# Antibody variants against a Cro/Cl family regulator

The target is a Cro/Cl family transcriptional regulator from Snodgrassella.

Target sequence: MELKSYLSQERGRSTNMARALNTSPGFITMIANGRKAVPPQKAVAIEQYTNGLVTRKDLRPLDYAKFWPELAD

Starting antibody Fv, numbered sequentially along each chain: VH: EVQLVQSGAEVKKPGSSVKVSCKASGYIFNYYNLSWVRQAPGQGLEWMGEIIIRFGWTYYAQKFQGRVTITADESTSTAYMELSSLRSEDTAVYYCARVFFSRSETLDYWGQGTLVTVSS VL: NFMLTQPHSVSESPGKTVTISCTRSSGSIGSSFVQWYQQRPGSAPTTVIYRNTNRPSGVPDRFSGSIDSSSNSASLTISGLKTEDEADYYCQSRDYSKRVFVFGGGTKLTVL

Co-folded model of the target and the binder:
């Protein structure tokens, strides 16, 4: 699912995710709204944090296969 | 060259514990989850639990809740599975397996397996 | 949790086609992806199908996966059977609500 959709399902998800990833809630909001690119390492961390509900492919749909060739279809 | 290398076979008595190791190489260890799956002689695959290595979070099958402990040491890229209060029906080959990304759905690389024999 | 039910064994002659079923006991088969693993005697399992229908690199195109909503099942189909296909086959899915993996009971394929 998209990161924005995941964060909207429950109150406090941005804050909790930001804490787990050692970043700010503002940064999480910016990447969820497409205002900032998701760094490759953060994409991996978000995928693991959400237990695969939000994947690296969801977070970097245009170039995920460049960073992770094993994910290319 | 993703590799998962497990510790050697063990023979245990009923009531004891076993701790099986799984050393990972060829990939970034905390980027993936690890699952433990066992297989009794002549039987099917049985999922025991997983660890999300980045966060240290563990999830166990209900059947093993309270008897299994899964841990990981990032400094050595090694995961461990400990099973306590062993019984003869715990005789099995124990596998570690790496969870592939797409919603943590695929076990894409497996260790060679560790035979644990529980005999009186 | 739901269960995944497979036939205990199937057999077929070389060159023929076999289909192995995987039926989900509760909830929709389509609510999560189905994987298929091959296990030869004395070896760890390997993936032959992931995400219902996809083949990993190196898996021959005679292996295919499918989903049937009406029977609430997944299927592994192996065409052009070869003697090296003789193995045990397991389906696997995930119960996201319980955060667990579910394996089918396994199917022994004999190639006569």
């Amino acid at each position: 699912m998209e990161l924005k959709s995941y964060l909207s399902q429950e109150r406090g998800r941005s804050t909790n995710m930001a804490r787990a990833l050692n970043t700010s809630p503002g940064f999480i909001t910016m990447i969820a709204n497409g205002r900032k690119a998701v760094p490759p390492q953060k994409a991996v961390a978000i995928e693991q944090y959400t237990n695969g509900l939000v994947t690296r492919k969801d977070l970097r749909p245009l170039d995920y296969a460049k960073f992770w060739p094993e994910l290319a279809d | 060259e993703v590799q998962l290398v497990q510790s050697g076979a063990e023979v245990k008595k009923p009531g004891s514990s076993v701790k099986v190791s799984c050393k990972a190489s060829g990939y970034i260890f905390n980027y993936y989850n690890l699952s433990w799956v066992r297989q009794a002689p002549g039987q099917g695959l049985e999922w025991m639990g997983e660890i999300i290595i980045r966060f240290g979070w563990t999830y166990y099958a209900q059947k093993f809740q309270g008897r299994v402990t899964i841990t990981a040491d990032e400094s050595t890229s090694t995961a461990y599975m400990e099973l306590s209060s062993l019984r003869s029906e715990d005789t099995a080959v124990y596998y570690c397996a790496r969870v592939f990304f797409s919603r943590s759905e695929t076990l894409d690389y497996w260790g060679q397996g560790t035979l644990v024999t529980v005999s009186s | 949790n739901f269960m995944l039910t497979q036939p205990h064994s199937v057999s077929e002659s070389p060159g023929k086609t076999v289909t192995i079923s995987c039926t989900r006991s509760s909830g929709s088969i389509g609510s999560s992806f189905v994987q298929w693993y091959q296990q030869r005697p004395g070896s760890a399992p390997t993936t032959v199908i992931y995400r219902n229908t996809n083949r990993p690199s190196g898996v021959p195109d005679r292996f295919s996966g499918s989903i049937d909503s009406s029977s609430n099942s997944a299927s592994l189909t192996i065409s052009g059977l070869k003697t090296e296909d003789e193995a045990d086959y397991y389906c696997q899915s995930r119960d996201y609500s319980k955060r667990v993996f579910v394996f089918g009971g396994g199917t022994k394929l004999t190639v006569l």

Every structure and change in binding described here is a model's prediction, not a measurement.

## The heavy loops along the target's Q48 helix

The first design makes the replacement heavy F101L in CDR-H3, where the phenylalanine rests against target E47. It comes out ahead of the start in the prediction and becomes the current lead. The leucine still meets target E47 and also reaches Q48, N51 and G52. A smaller, branched side chain probably fits better than a flat ring where the helix gives way to a loop.

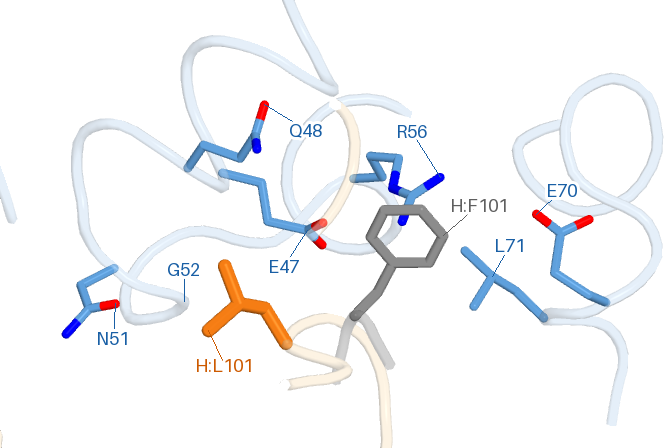
Heavy F101L, with the old side chain gray, the new one orange, and target residues including E47, Q48, N51 and G52 blue. The close-ups each come from a single predicted structure, whose polar contacts are dashed; only those that persist from model to model count as bonds in the text.

The next design combines heavy I52V, R54D, F55E and S102N. In the lead, heavy I52 grazes target Q48 and N51, while heavy R54 lies against target A45 and hydrogen-bonds to Q48. Heavy F55 covers target A20, L21, Q48 and Y49, and heavy S102 hydrogen-bonds to target E47 and R56 and touches L71.

This variant falls far behind in the prediction and is dropped. It cannot be placed reliably on the target, so its contacts are unknown. Putting carboxylates against a largely nonpolar patch is a plausible cause, though no replacement is tested alone.

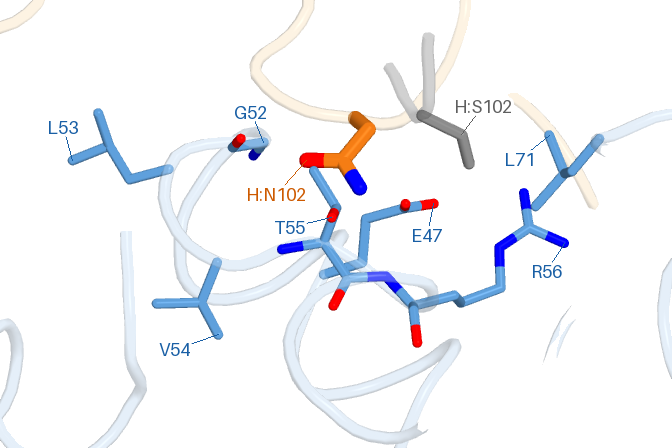
Heavy S102N, laid onto the earlier design's pose, near target E47, R56 and L71.

Heavy I53P, R54L, F100L and E105P come together. Heavy I53 has no lasting contact, heavy R54 meets target A45 and Q48, heavy F100 leans on target L71, and heavy E105 brushes target G52. The prediction is about level, and the lead stays. Both leucines keep their predecessors' packing, although heavy L54 cannot hydrogen-bond to target Q48. Elsewhere, gains and losses may offset each other: heavy Y32 gains a hydrogen bond to target E70, for example, as heavy S102 loses its bond to target R56.

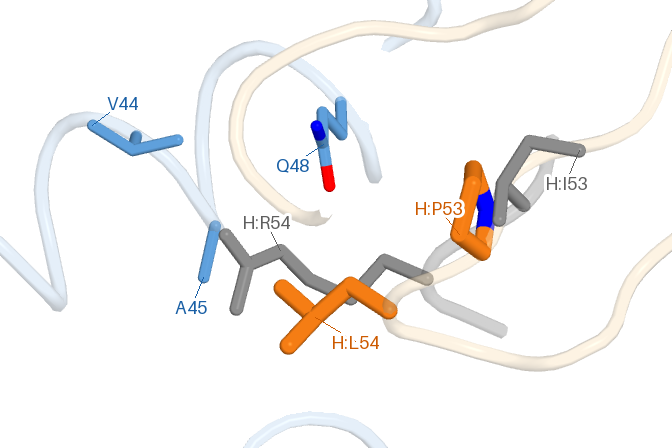
Heavy R54L and I53P with target V44, A45 and Q48.

Heavy W57L replaces a CDR-H2 tryptophan that sits against target A20 and Y49. The result is expected to be a much weaker binder and is not kept. No dependable bound arrangement emerges. Leucine is also hydrophobic, so the position probably needs the reach and broad face of the indole ring.

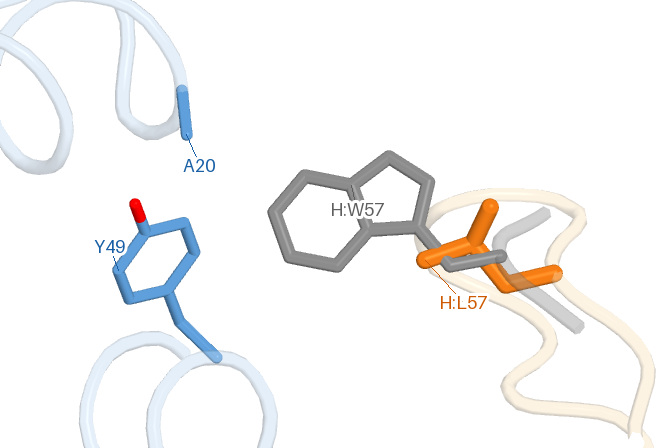
Heavy W57L beside target A20 and Y49.

Another design carries heavy N33P, I52V, R54L and S104G. Beforehand, heavy N33 hydrogen-bonds to target N51, heavy I52 skims target Q48 and N51, heavy R54 meets target A45 and bonds to Q48, and heavy S104 has no regular partner. The design comes out far ahead in the prediction, and all four replacements pass into the current lead.

Heavy V52 now sits against target Q48, which heavy P33 only grazes, and heavy L54 covers target A45 and Q48. Heavy Y32 gains a hydrogen bond to target E70 and heavy F55 reaches target A45, while heavy S102 lets go of target R56 and L71. A closer nonpolar fit around the helix may explain the gain. Heavy R54L also appears in the earlier level design, so the credit belongs to the combination.

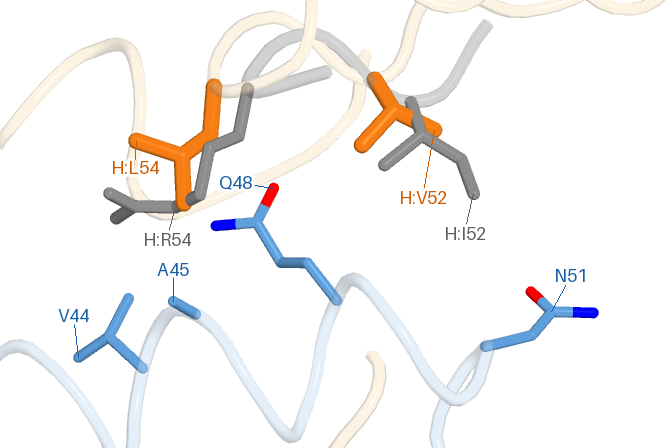
Heavy R54L and I52V with target V44, A45, Q48 and N51.

## CDR-H1, CDR-H3 and their neighbours

Heavy N30D, Y32H, P33L and L101F are applied to this lead. Heavy N30 has a backbone hydrogen bond with target Q48, which heavy P33 brushes. Heavy Y32 bonds to target E70, and heavy L101 nestles among target E47, Q48, N51 and G52.

The prediction puts this design far behind, and it is set aside. Heavy D30 and F101 preserve the old contacts, and heavy L33 presses on target Q48. However, heavy H32 lacks the bond to target E70, and heavy S102 loses its bond to target E47. The added bulk may disturb these polar contacts, consistent with the earlier preference for leucine at heavy 101.

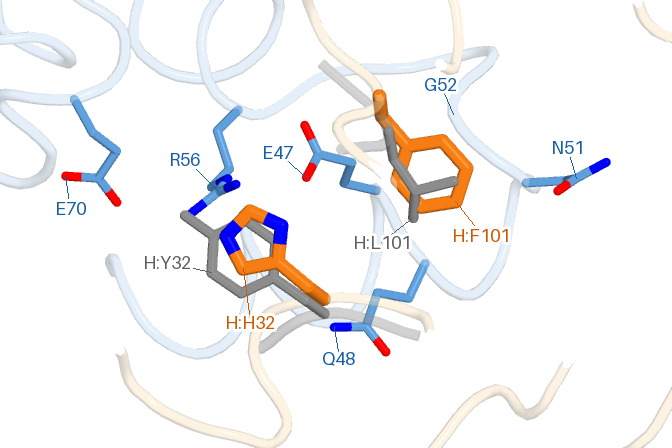
Heavy L101F and Y32H with target E47, Q48, N51, G52, R56 and E70.

Heavy S102I changes only the serine that hydrogen-bonds to target E47. A weaker binder is expected, so the serine stays. Isoleucine touches target E47, T55, R56 and L71 but has no hydroxyl to offer. Covering charged residues with hydrocarbon is apparently a poor exchange for the hydrogen bond.

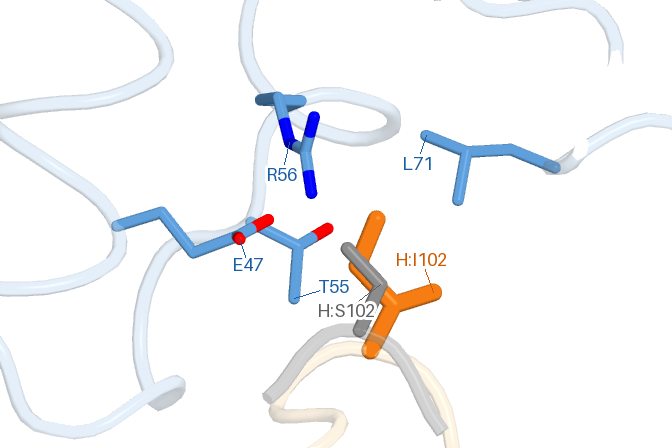
Heavy S102I among target E47, T55, R56 and L71.

The next design joins heavy Y31D and V99P with light S32G and R94V. Heavy Y31 lies on target V44 and has a backbone hydrogen bond with Q48, while light R94 bonds to target N51. The other two residues make no consistent contact. This combination lands far behind the lead in the prediction.

Heavy D31 retains the tyrosine's contacts, but light V94 hardly reaches target N51, and heavy V52 comes away from target Q48. A charge beside nonpolar target V44, or a proline reshaping CDR-H3, could be responsible, but the effects cannot be separated.

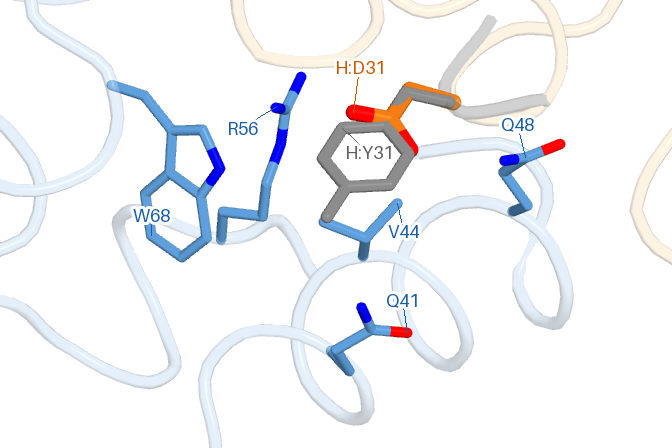
Heavy Y31D with target residues including V44, Q48 and W68.

Heavy Y31V and R103F replace that same tyrosine on target V44 and an arginine that skims target E70 and A72. The pair is expected to bind more weakly and is not carried forward. Heavy V31 keeps the old contacts, heavy F103 lightly touches target E70, L71 and D73, and light R94 adds packing against target N51. These contacts do not explain the decline.

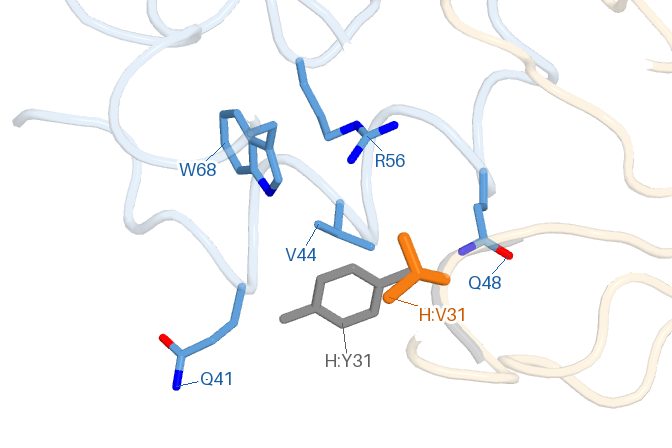
Heavy Y31V near target Q41, V44, Q48 and W68.

## Heavy position 55 and the surrounding loops

Heavy F55M and F100R are combined with light R51N and R94T. In the lead, heavy F55 spans target L21, A45, Q48 and Y49, and heavy F100 lies against target E70 and L71. Light R94 bonds to target N51, whereas light R51 has no stable contact. The design comes out behind in the prediction, leaving the lead in place.

Heavy M55 misses target Q48, heavy R100 trades packing for a hydrogen bond to the target E70 backbone, and light T94 only brushes target N51. Heavy S102 also loses its bond to target E47. These losses seem to outweigh gains that include a salt bridge between heavy R103 and target D73.

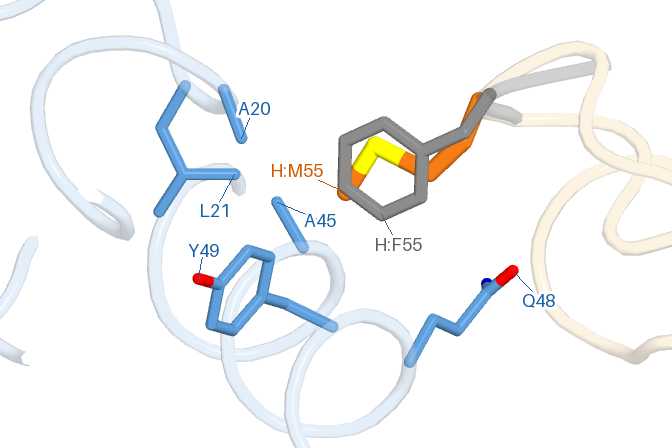
Heavy F55M with target A20, L21, A45, Q48 and Y49.

Heavy V52T and F55Y each introduce a hydroxyl, at the valine against target Q48 and at the ring spanning target L21, A45, Q48 and Y49. A much weaker binder is expected, and neither replacement is kept. Heavy T52 scarcely meets target Q48, heavy Y55 retains only target L21 and A45, and heavy L54 loses target Q48 too. Heavy Y31 and W57 pick up contacts, but the added polarity probably unsettles the fit of CDR-H2 on the helix.

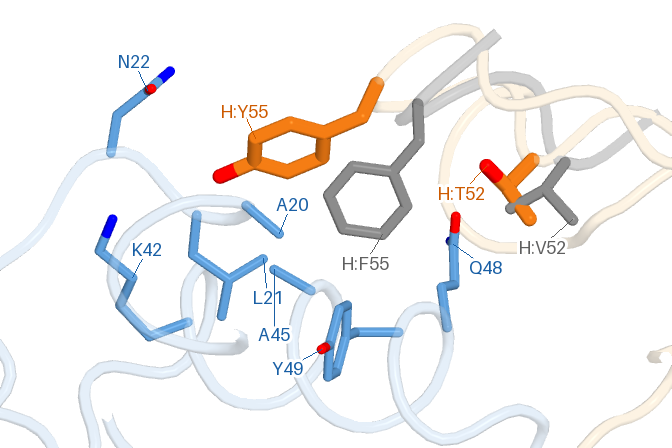
Heavy F55Y and V52T with target residues including L21, A45, Q48 and Y49.

## CDR-L3 and the target's N51 loop

Heavy E105A and light R94N replace a glutamate that grazes target N51 and G52 and an arginine that hydrogen-bonds to target N51. This design comes out ahead in the prediction and becomes the current lead. Neither new residue keeps hold of the target, but light Y96 gains a backbone hydrogen bond with target N51. Removing the long, charged side chains may let CDR-L3 settle against the target loop. The result also cautions against blaming earlier declines on the loss of light R94.

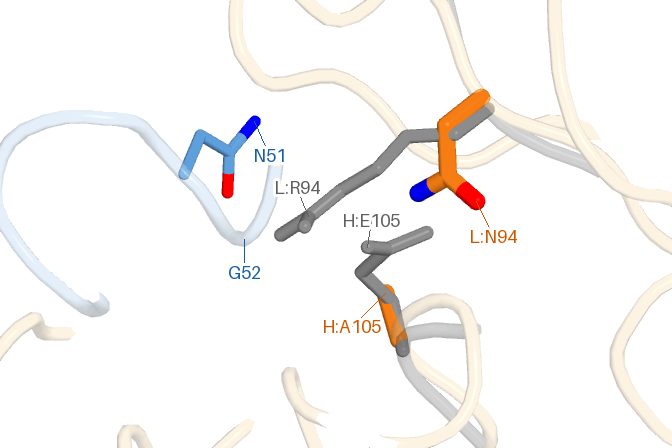
Heavy E105A and light R94N with target N51 and G52.

Light R99L replaces an arginine that hydrogen-bonds to the backbone of target Q48 and Y49 and lies along N51. In the prediction it falls behind, so the arginine remains. Leucine keeps only the contact with target N51, and the backbone bond of light Y96 disappears. The arginine probably anchors CDR-L3 by donating hydrogen bonds to free carbonyls at the end of the target helix.

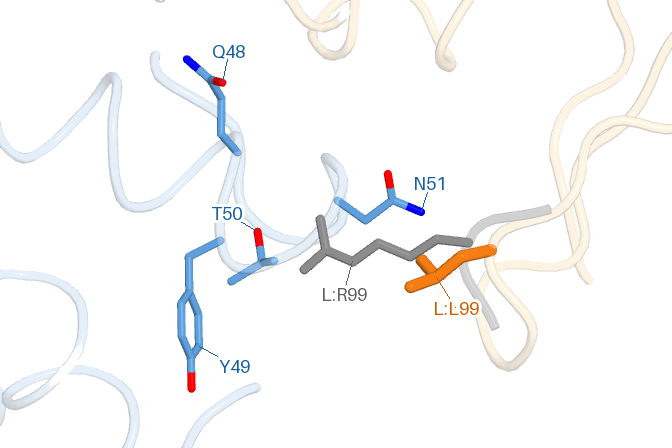
Light R99L beside target Q48, Y49, T50 and N51.

Light Y96Q alters the tyrosine that rests on target L53 and has the backbone bond with target N51. Expected binding is about the same, and the lead is unchanged. Glutamine also touches target L53 and hydrogen-bonds to N51, suggesting that a ring is optional here.

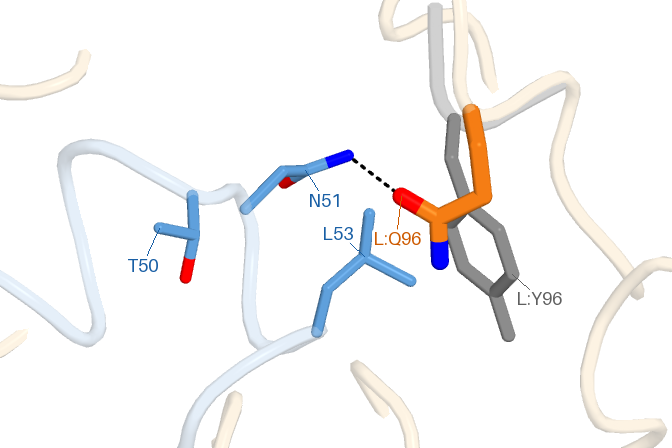
Light Y96Q with target T50, N51 and L53.

Light Y96F removes just the hydroxyl from that tyrosine beside target N51 and L53. It comes out roughly even in the prediction and is not adopted. The tyrosine's contacts persist, and heavy R103 gains a salt bridge with target D73. The hydroxyl appears to contribute little, as would be expected for a bond made through the backbone.

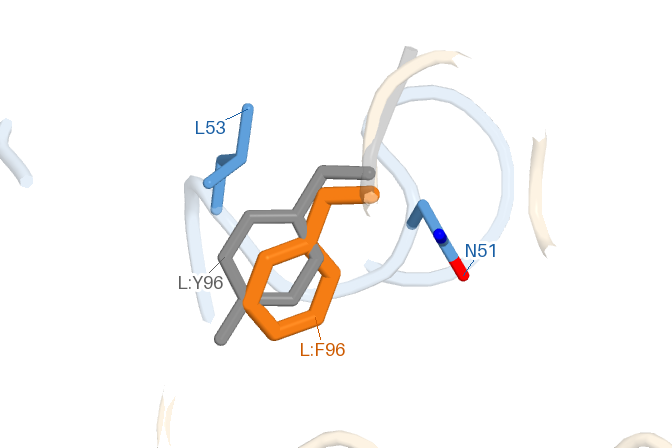
Light Y96F with target N51 and L53.

Heavy L54D and light R99K replace the leucine on target A45 and Q48 and the arginine bonded to the backbone of target Q48 and Y49. The design is expected to be a far weaker binder and is dropped. Its position on the target is too uncertain to assign contacts. Aspartate probably suits the nonpolar contact poorly, and lysine may not reproduce arginine's spread of hydrogen-bond donors, but neither effect is isolated.

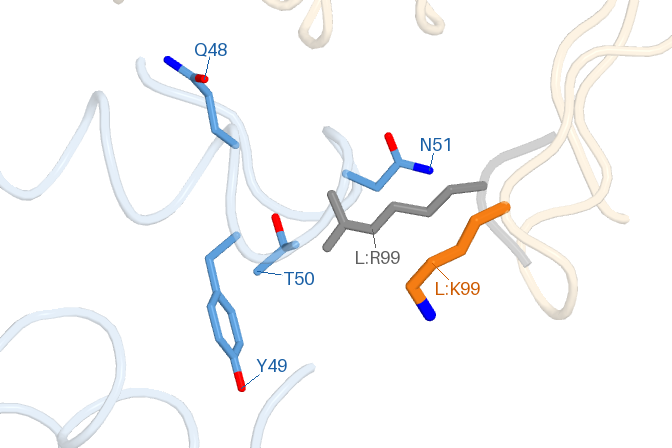
Light R99K, laid onto the earlier design's pose, near target Q48, Y49, T50 and N51.

## The whole interface

The best design overall carries heavy N33P, I52V, R54L, F101L, S104G and E105A with light R94N. It comes out far ahead of the start in the prediction, and its interface is modelled with confidence.

Final sequence: VH: EVQLVQSGAEVKKPGSSVKVSCKASGYIFNYYPLSWVRQAPGQGLEWMGEIVILFGWTYYAQKFQGRVTITADESTSTAYMELSSLRSEDTAVYYCARVFLSRGATLDYWGQGTLVTVSS VL: NFMLTQPHSVSESPGKTVTISCTRSSGSIGSSFVQWYQQRPGSAPTTVIYRNTNRPSGVPDRFSGSIDSSSNSASLTISGLKTEDEADYYCQSNDYSKRVFVFGGGTKLTVL

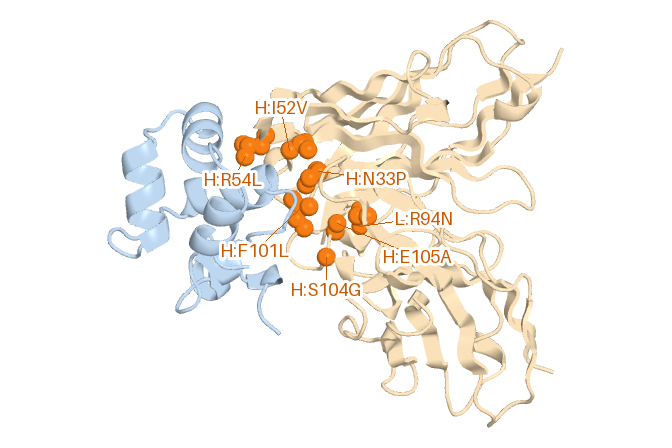
The whole final complex, with the target pale blue, the binder pale orange and the side chains that differ from the start as orange spheres.

The predictions favor a nonpolar CDR-H2 surface, made of heavy V52, L54, F55 and W57, against target A45, Q48 and Y49. Single replacements give the clearest preferences: a large aromatic at heavy 57, leucine over phenylalanine at heavy 101, a small hydrogen-bonding side chain at heavy 102 facing target E47, and arginine at light 99 for the end of the target helix.

Heavy N30 and Y31 add backbone bonds with target Q48, heavy Y32 bonds to target E70, and heavy F100 covers target L71. Light 96 accepts tyrosine, phenylalanine or glutamine, and shorter, uncharged residues at heavy 105 and light 94 are favored as a pair.

The predictions argue against acidic residues at heavy 54 and 55 and added hydroxyls at heavy 52 and 55, although that evidence comes from combined replacements. They also disfavor trading the hydrogen bonds of heavy S102 or light R99 for nonpolar contact, even when the new side chain touches more of the target.